Designing a minibinder against an ATP-grasp domain-containing protein

The target was an ATP-grasp domain-containing protein from Gammaproteobacteria, possibly a single domain of it. The site was a largely hydrophobic patch of helices, bordered by loops and strands.

Target sequence: FPADAYGECIVEQGINFSGEVSLVGARSHQGKSVFYPLTHNLHEDGILRMSVALPQPNRKLQQQAEKMLSAIMDKLNYVGVMAMECFIVGDSLLINELAPRVHNSGHWTQNGASISQFELHLRAILDLPLPTPVVNTPSAMVNLIGTPVNTEWLSLPLVHLHWYEKEVREGRKVGHLNLNDPDGAKLSTALAALSPLLPAEYQNALRWAQDKL

Starting binder, 93 residues: EDDEDEARETIRELFWKYIKLFSGGGDDEDGREEARELARELRKKFKKYNLSLAEAADILEEVYFAYWDDDDDDFSSSRRRKIIRVVREEMRE

The two are predicted to dock like this:
Amino acid sequence: FPADAYGECIVEQGINFSGEVSLVGARSHQGKSVFYPLTHNLHEDGILRMSVALPQPNRKLQQQAEKMLSAIMDKLNYVGVMAMECFIVGDSLLINELAPRVHNSGHWTQNGASISQFELHLRAILDLPLPTPVVNTPSAMVNLIGTPVNTEWLSLPLVHLHWYEKEVREGRKVGHLNLNDPDGAKLSTALAALSPLLPAEYQNALRWAQDKL
Amino acid sequence: EDDEDEARETIRELFWKYIKLFSGGGDDEDGREEARELARELRKKFKKYNLSLAEAADILEEVYFAYWDDDDDDFSSSRRRKIIRVVREEMRE
Repeated sequence: FPADAYGECIVEQGINFSGEVSLVGARSHQGKSVFYPLTHNLHEDGILRMSVALPQPNRKLQQQAEKMLSAIMDKLNYVGVMAMECFIVGDSLLINELAPRVHNSGHWTQNGASISQFELHLRAILDLPLPTPVVNTPSAMVNLIGTPVNTEWLSLPLVHLHWYEKEVREGRKVGHLNLNDPDGAKLSTALAALSPLLPAEYQNALRWAQDKL
Repeated sequence: EDDEDEARETIRELFWKYIKLFSGGGDDEDGREEARELARELRKKFKKYNLSLAEAADILEEVYFAYWDDDDDDFSSSRRRKIIRVVREEMRE
């Protein structure tokens, strides 16, 4: 049968999901695993635009994600930080991709967790005690893609700028903003205040993030 | 001052080597022992340069953002895809 007759049908039979999440975790040399809360992610055109992490994730999805990632890391005898990207399909998670490294969707941990994913990775690979990081605040991360630095971002007290000191080019990741506050309403207000300080292409992601808080 | 800059460069080189080693994978037992030796080496450098774990994490961030956010061929790119393929096959059972 002709490929044309099925091409449109195949696209329409793609995965129906209600959201994208990732789990960032780490495994020690002794096989102990620890995890961050699930992170909600928004991708546009295959590029991560924003992440939102809440200190109290959906418990059922969190437990499923932790079981899945720990089983994978055990099978691989992995040591260090690994990220597991998933789609939410109904009440379950469908694995989309694995990253055997620190991950863009975990950058919020630099400011929103007691131990960042970067330090957690070092603790794991250096065979140091590996505790569960403490996460007490809602957090958001904004990827800066092809966007020149704007010092007006720093007028907002909740903003932490992480700049990679790379030449700005279309599509290039050049930095990220981390925002966090124990009060999700204050975080949502800060995201709204950030909106006029970023190019128009960020507006959908900023609204999406505010809706998650 | 100059000693601190030298310490950062030495630690950056060791972190780069460590990332390359783990991204390459290998036999689990031999790979674990090699990783333990590298970890001991990194600990010696932390002590020699009086470098906190937080400062070392900053160096790892610098290496990561210079390496993985750049589209240049990283040495681990094909290894990463192999790991993902194997795991997806195992999850299918």

All structures and changes in binding described here were computed, not measured. Each variant was compared with the parent sequence, the best design up to that point. Position numbers refer to the binder.

The variant carrying Y to E at position 18 and R to A at 36 matched the parent sequence in predicted binding. In helix 1, glutamate traded packing on target I125 for a hydrogen bond to H121, while alanine in helix 2 lost target H29.

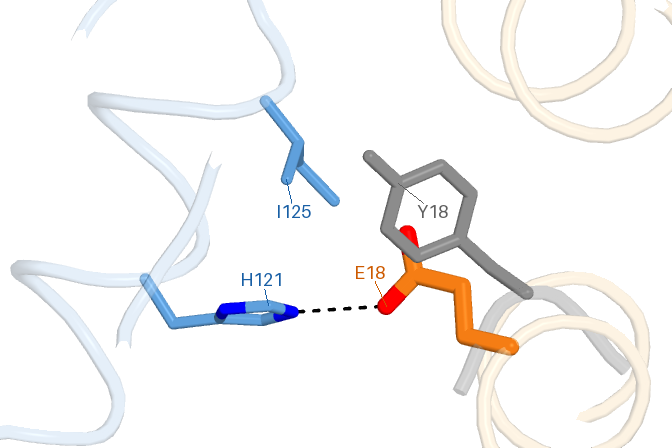
Y to E at position 18 near target H121 and I125, with the old side chain gray, the new one orange and target residues blue. Only one of the repeated predictions is pictured each time, with dashes for its possible hydrogen bonds; a bond that most other predictions lack is treated as absent in the text.

Predicted binding with E to L at position 61 and I to Y at 84 worsened, and no reliable pose emerged. Leucine could not make the helix 3 glutamate's hydrogen bond to target Q110, and tyrosine may have been too bulky against target L98.

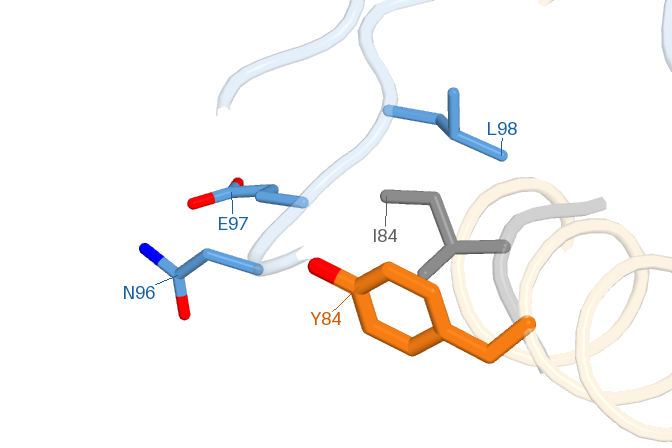
I to Y at position 84, with target N96, E97 and L98.

R to T at position 88 kept predicted affinity at baseline. This helix 4 residue only grazed the target, at N96 before and E8 after.

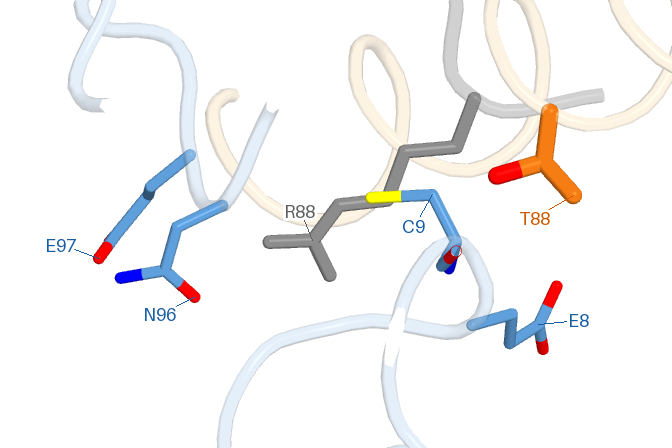
R to T at position 88, with target E8, C9, N96 and E97.

A variant with F to M at position 22, R to S at 32, W to E at 68 and I to F at 83 was predicted to bind about as well as the parent sequence. The pose shifted, with methionine reaching target Y78 and V79 and phenylalanine packing on L76, L98 and P100. These gains may have offset the tryptophan's lost packing on target R101.

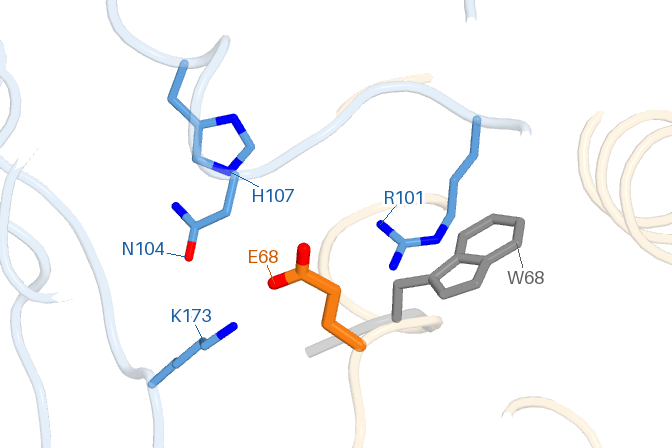
W to E at position 68, with target R101, N104, H107 and K173.

Modelled binding with F to I at position 15, R to Q at 32, R to Y at 43 and L to I at 60 worsened, leaving the pose uncertain. Binder R43 had hydrogen-bonded to the backbone of target L126, and binder L60 had packed on target F118, H121 and L122. Disturbing either could have been costly.

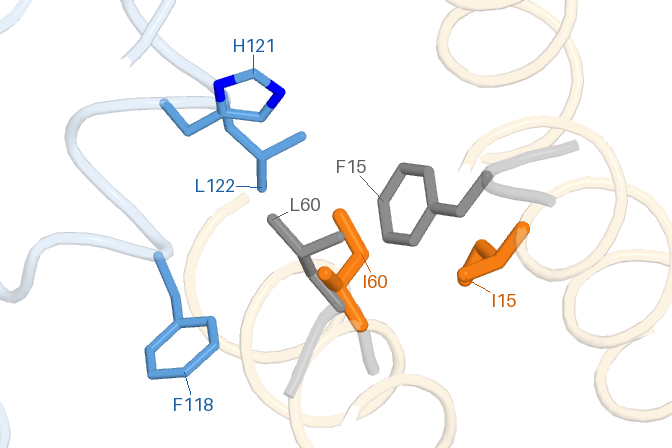
L to I at position 60 and F to I at 15, with target F118, H121 and L122.

E to V at position 90 raised predicted affinity. The helix 4 glutamate had formed a salt bridge with target K75, whereas valine packed on M68, A71, I72 and K75, suggesting that this surface preferred a nonpolar partner. The pose shifted, and binder D74 gained a salt bridge with target R101. This variant became the parent sequence.

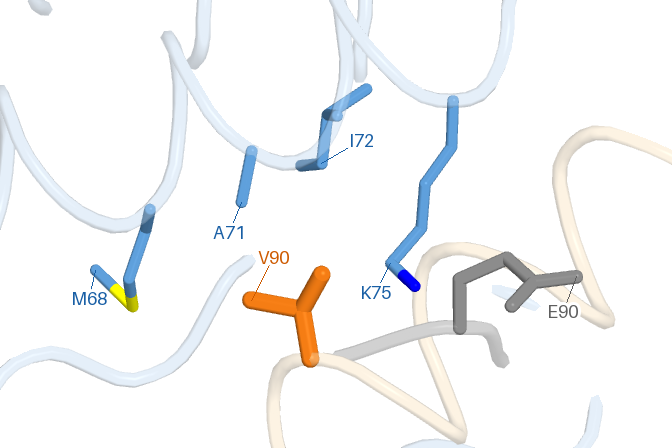
E to V at position 90, with target M68, A71, I72 and K75.

The variant carrying R to I at position 32 and K to L at 82 equalled the parent sequence in computed binding. Isoleucine packed on target N77, which arginine had only brushed, and leucine simply replaced lysine against target L76.

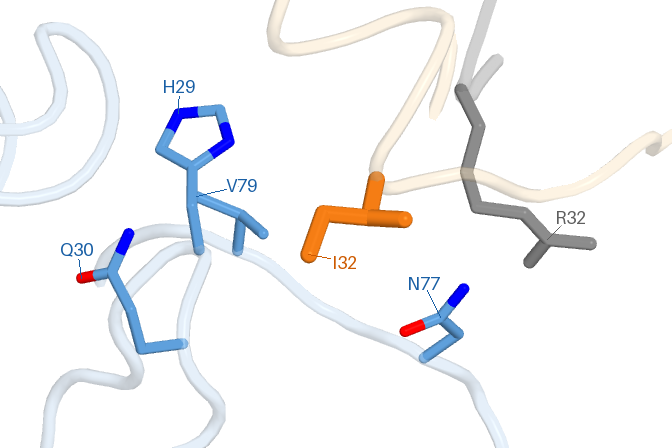
R to I at position 32, with target H29, Q30, N77 and V79.

Predicted binding with D to H at position 27 and F to A at 75, both in loops, worsened. Position 27 made no lasting contact either way. Removing the ring at 75 lost packing on target P100, and the salt bridge from binder D74 to target R101 also disappeared, so the ring may have steadied this loop.

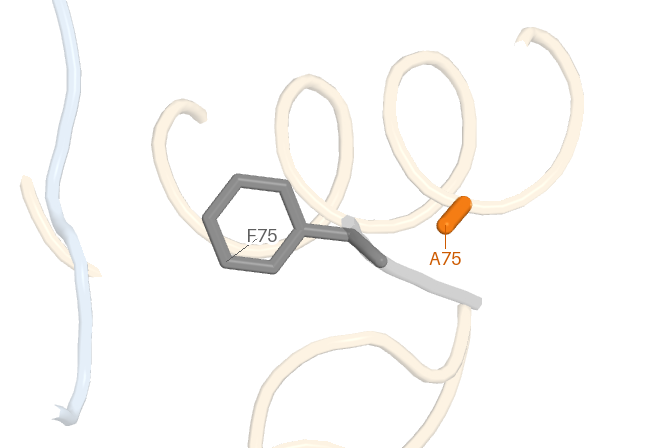
F to A at position 75, with no target residue near enough to be drawn.

Together, A to L at position 54, A to E at 57, F to E at 75 and E to R at 89 sharply lowered predicted affinity and gave no dependable pose. Charge repulsion was a plausible cause, since position 57 had rested on target E119 and position 89 had formed a salt bridge with target K75. The ring against target P100 was also gone.

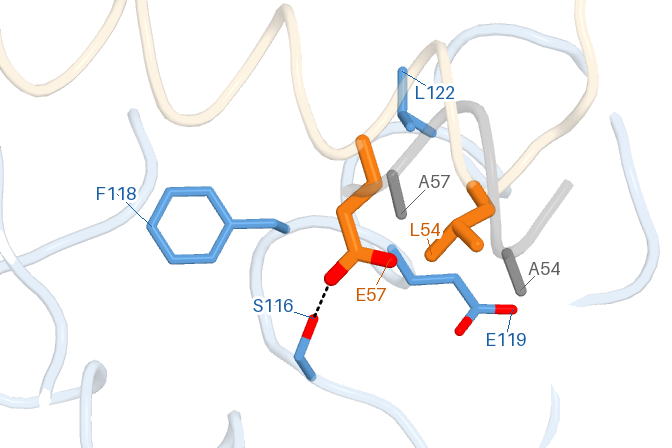
A to E at position 57 and A to L at 54, with target S116, F118, E119 and L122.

A variant with A to I at position 56 and E to R at 61 fell far below the parent sequence in predicted binding. Position 56 still only skimmed target L122. Arginine kept packing on target F118 but lost the hydrogen bond to Q110, which looked the likelier problem.

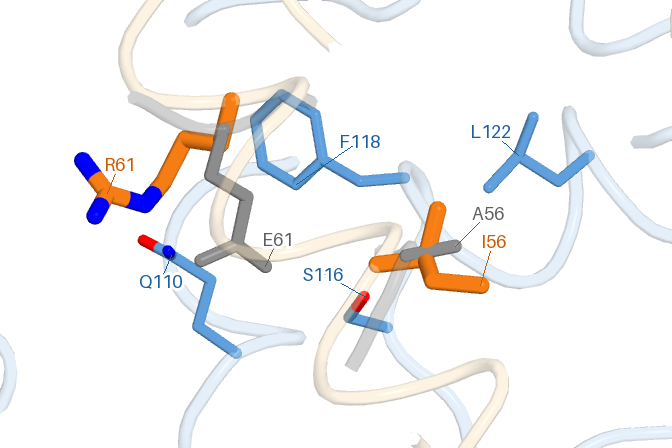
E to R at position 61 and A to I at 56, with target Q110, S116, F118 and L122.

Computed binding with D to E at position 27 and L to E at 60 held. Position 27 stayed free of the target. The glutamate at 60 kept leucine's packing on target F118 and L122 and hydrogen-bonded to H121, perhaps offsetting the cost of placing a charge there.

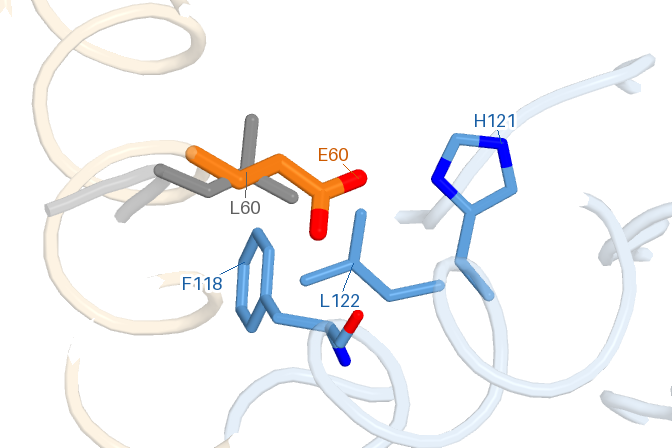
L to E at position 60, with target F118, H121 and L122.

A to V at position 57 with F to Y at 75 raised predicted affinity. Valine packed on target E119 as alanine had, possibly more snugly, while tyrosine made no consistent contact where phenylalanine had met target P100. The contacts did not explain the gain. Both changes entered the parent sequence.

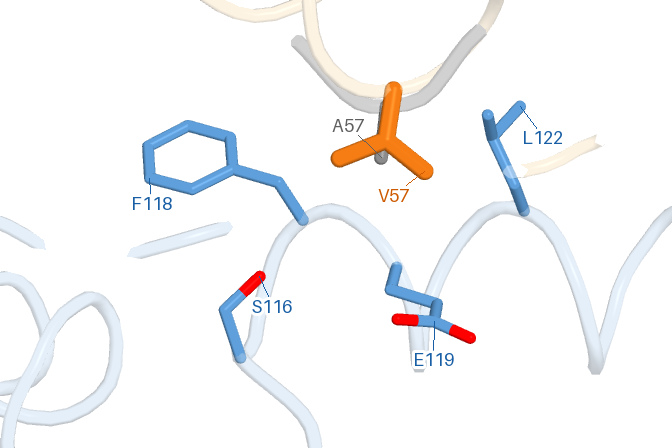
A to V at position 57, with target S116, F118, E119 and L122.

The variant carrying only E to D at position 61 was predicted to bind far less well than the parent sequence and had no trustworthy pose. Aspartate kept the charge but was one carbon shorter, suggesting that reach mattered for hydrogen bonding to target Q110 and packing on F118.

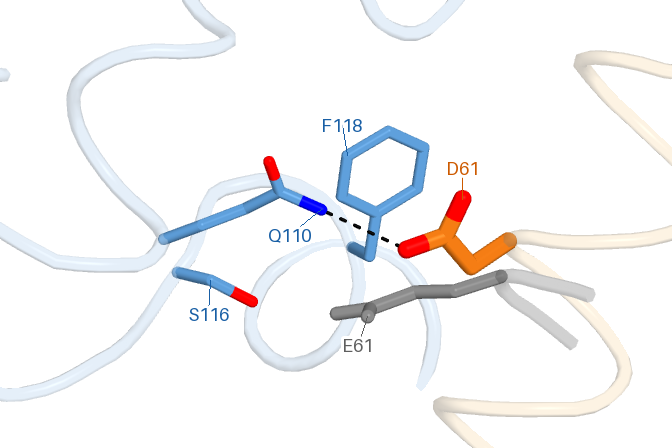
E to D at position 61, with target Q110, S116 and F118.

Predicted binding with L to F at position 60 worsened. The ring kept target F118 and L122 and added H121, but binder L21 lost its backbone hydrogen bond to that histidine and binder F22 lost packing on target L122. The extra bulk may have crowded its neighbors.

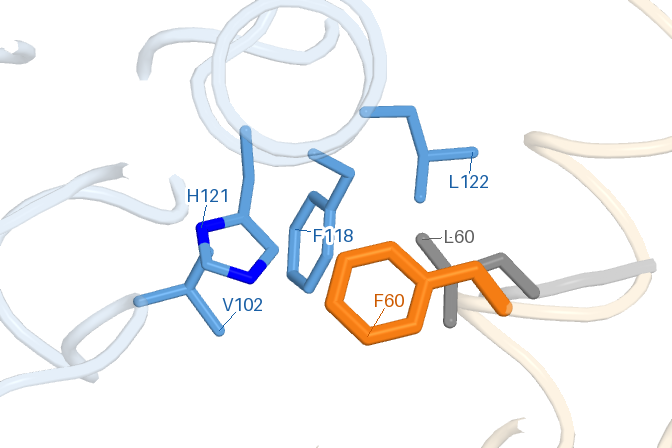
L to F at position 60, with target V102, F118, H121 and L122.

Y to E at position 18, F to G at 22, V to I at 87 and M to Q at 91 together raised predicted affinity, and the pose shifted. Position 18 had no stable contact before or after. Glycine gave up packing on target H121, L122 and I125, but its backbone hydrogen-bonded to Y78 and P100, perhaps helped by greater flexibility. In helix 4, isoleucine packed on target I95 and L98, which valine had scarcely reached. Glutamine exchanged packing on target M68 for packing on L94 and hydrogen bonds to the backbone of L93 and I95. No single change could be credited, and all four entered the parent sequence.

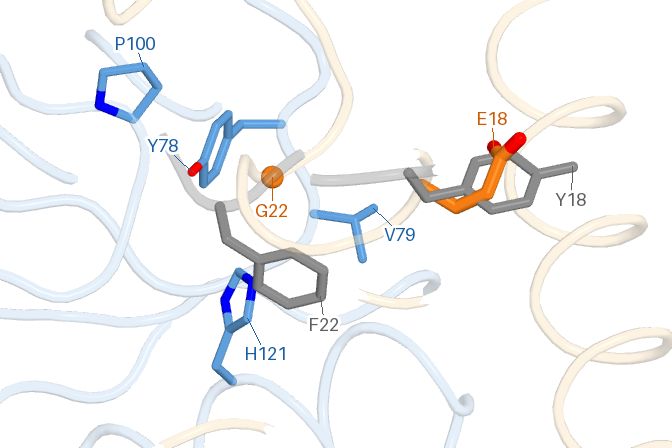
F to G at position 22 and Y to E at 18, with target Y78, V79, P100 and H121.

In this new background, the variant with L to F at position 60 underperformed the parent sequence in predicted binding. Both side chains packed on target F118, H121 and L122, while binder L53 lost target L122, again suggesting crowding.

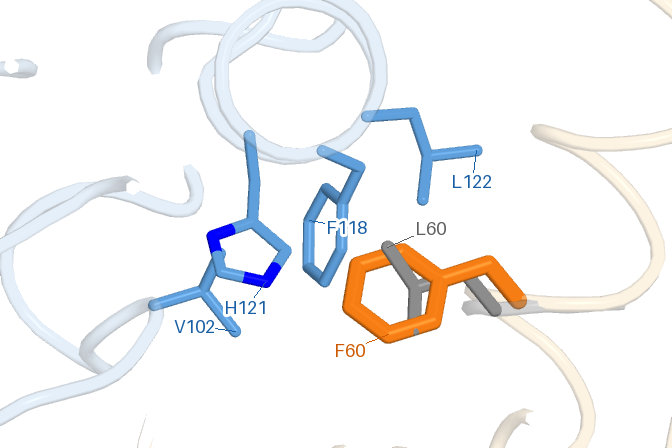
L to F at position 60 in the new background, with target V102, F118, H121 and L122.

The best design carried E18, G22, V57, Y75, I87, V90 and Q91. It was predicted to bind far better than the starting binder, with a confidently modelled interface.

Final sequence: EDDEDEARETIRELFWKEIKLGSGGGDDEDGREEARELARELRKKFKKYNLSLAEAVDILEEVYFAYWDDDDDDYSSSRRRKIIRVIREVQRE

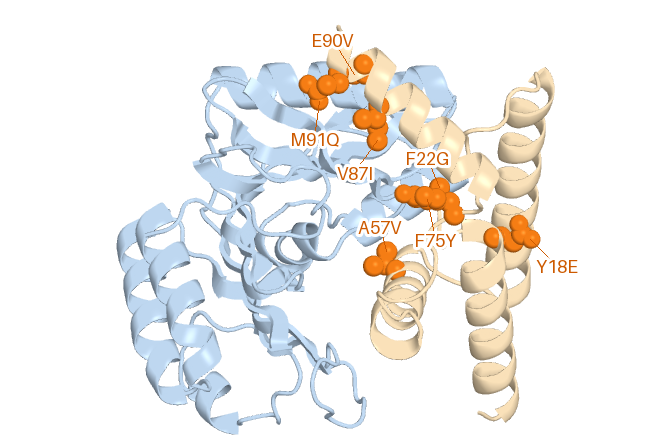
The final complex, with the target pale blue, the binder pale orange and side chains that differ from the start as orange spheres.

Overall, the predictions favored a helix 3 with glutamate at position 61 reaching target Q110, a medium-sized side chain at 60 against F118, H121 and L122, and a small nonpolar one at 57 beside E119. Binder Y64 and F65 packed around target F118 throughout the retained starting and final designs, though neither was varied. In helix 4, they favored valine at 90 against target M68, A71 and I72, with E89 paired to K75. Isoleucine at 87, glutamine at 91 and glycine at 22 were favored as part of a group, supplying packing and hydrogen bonds to the target backbone.

The clearest things to avoid were aspartate at position 61 and phenylalanine at 60. Evidence from combined changes also argued against other replacements at 61, losing the aromatic ring at 75, and placing like charges opposite target E119 or K75.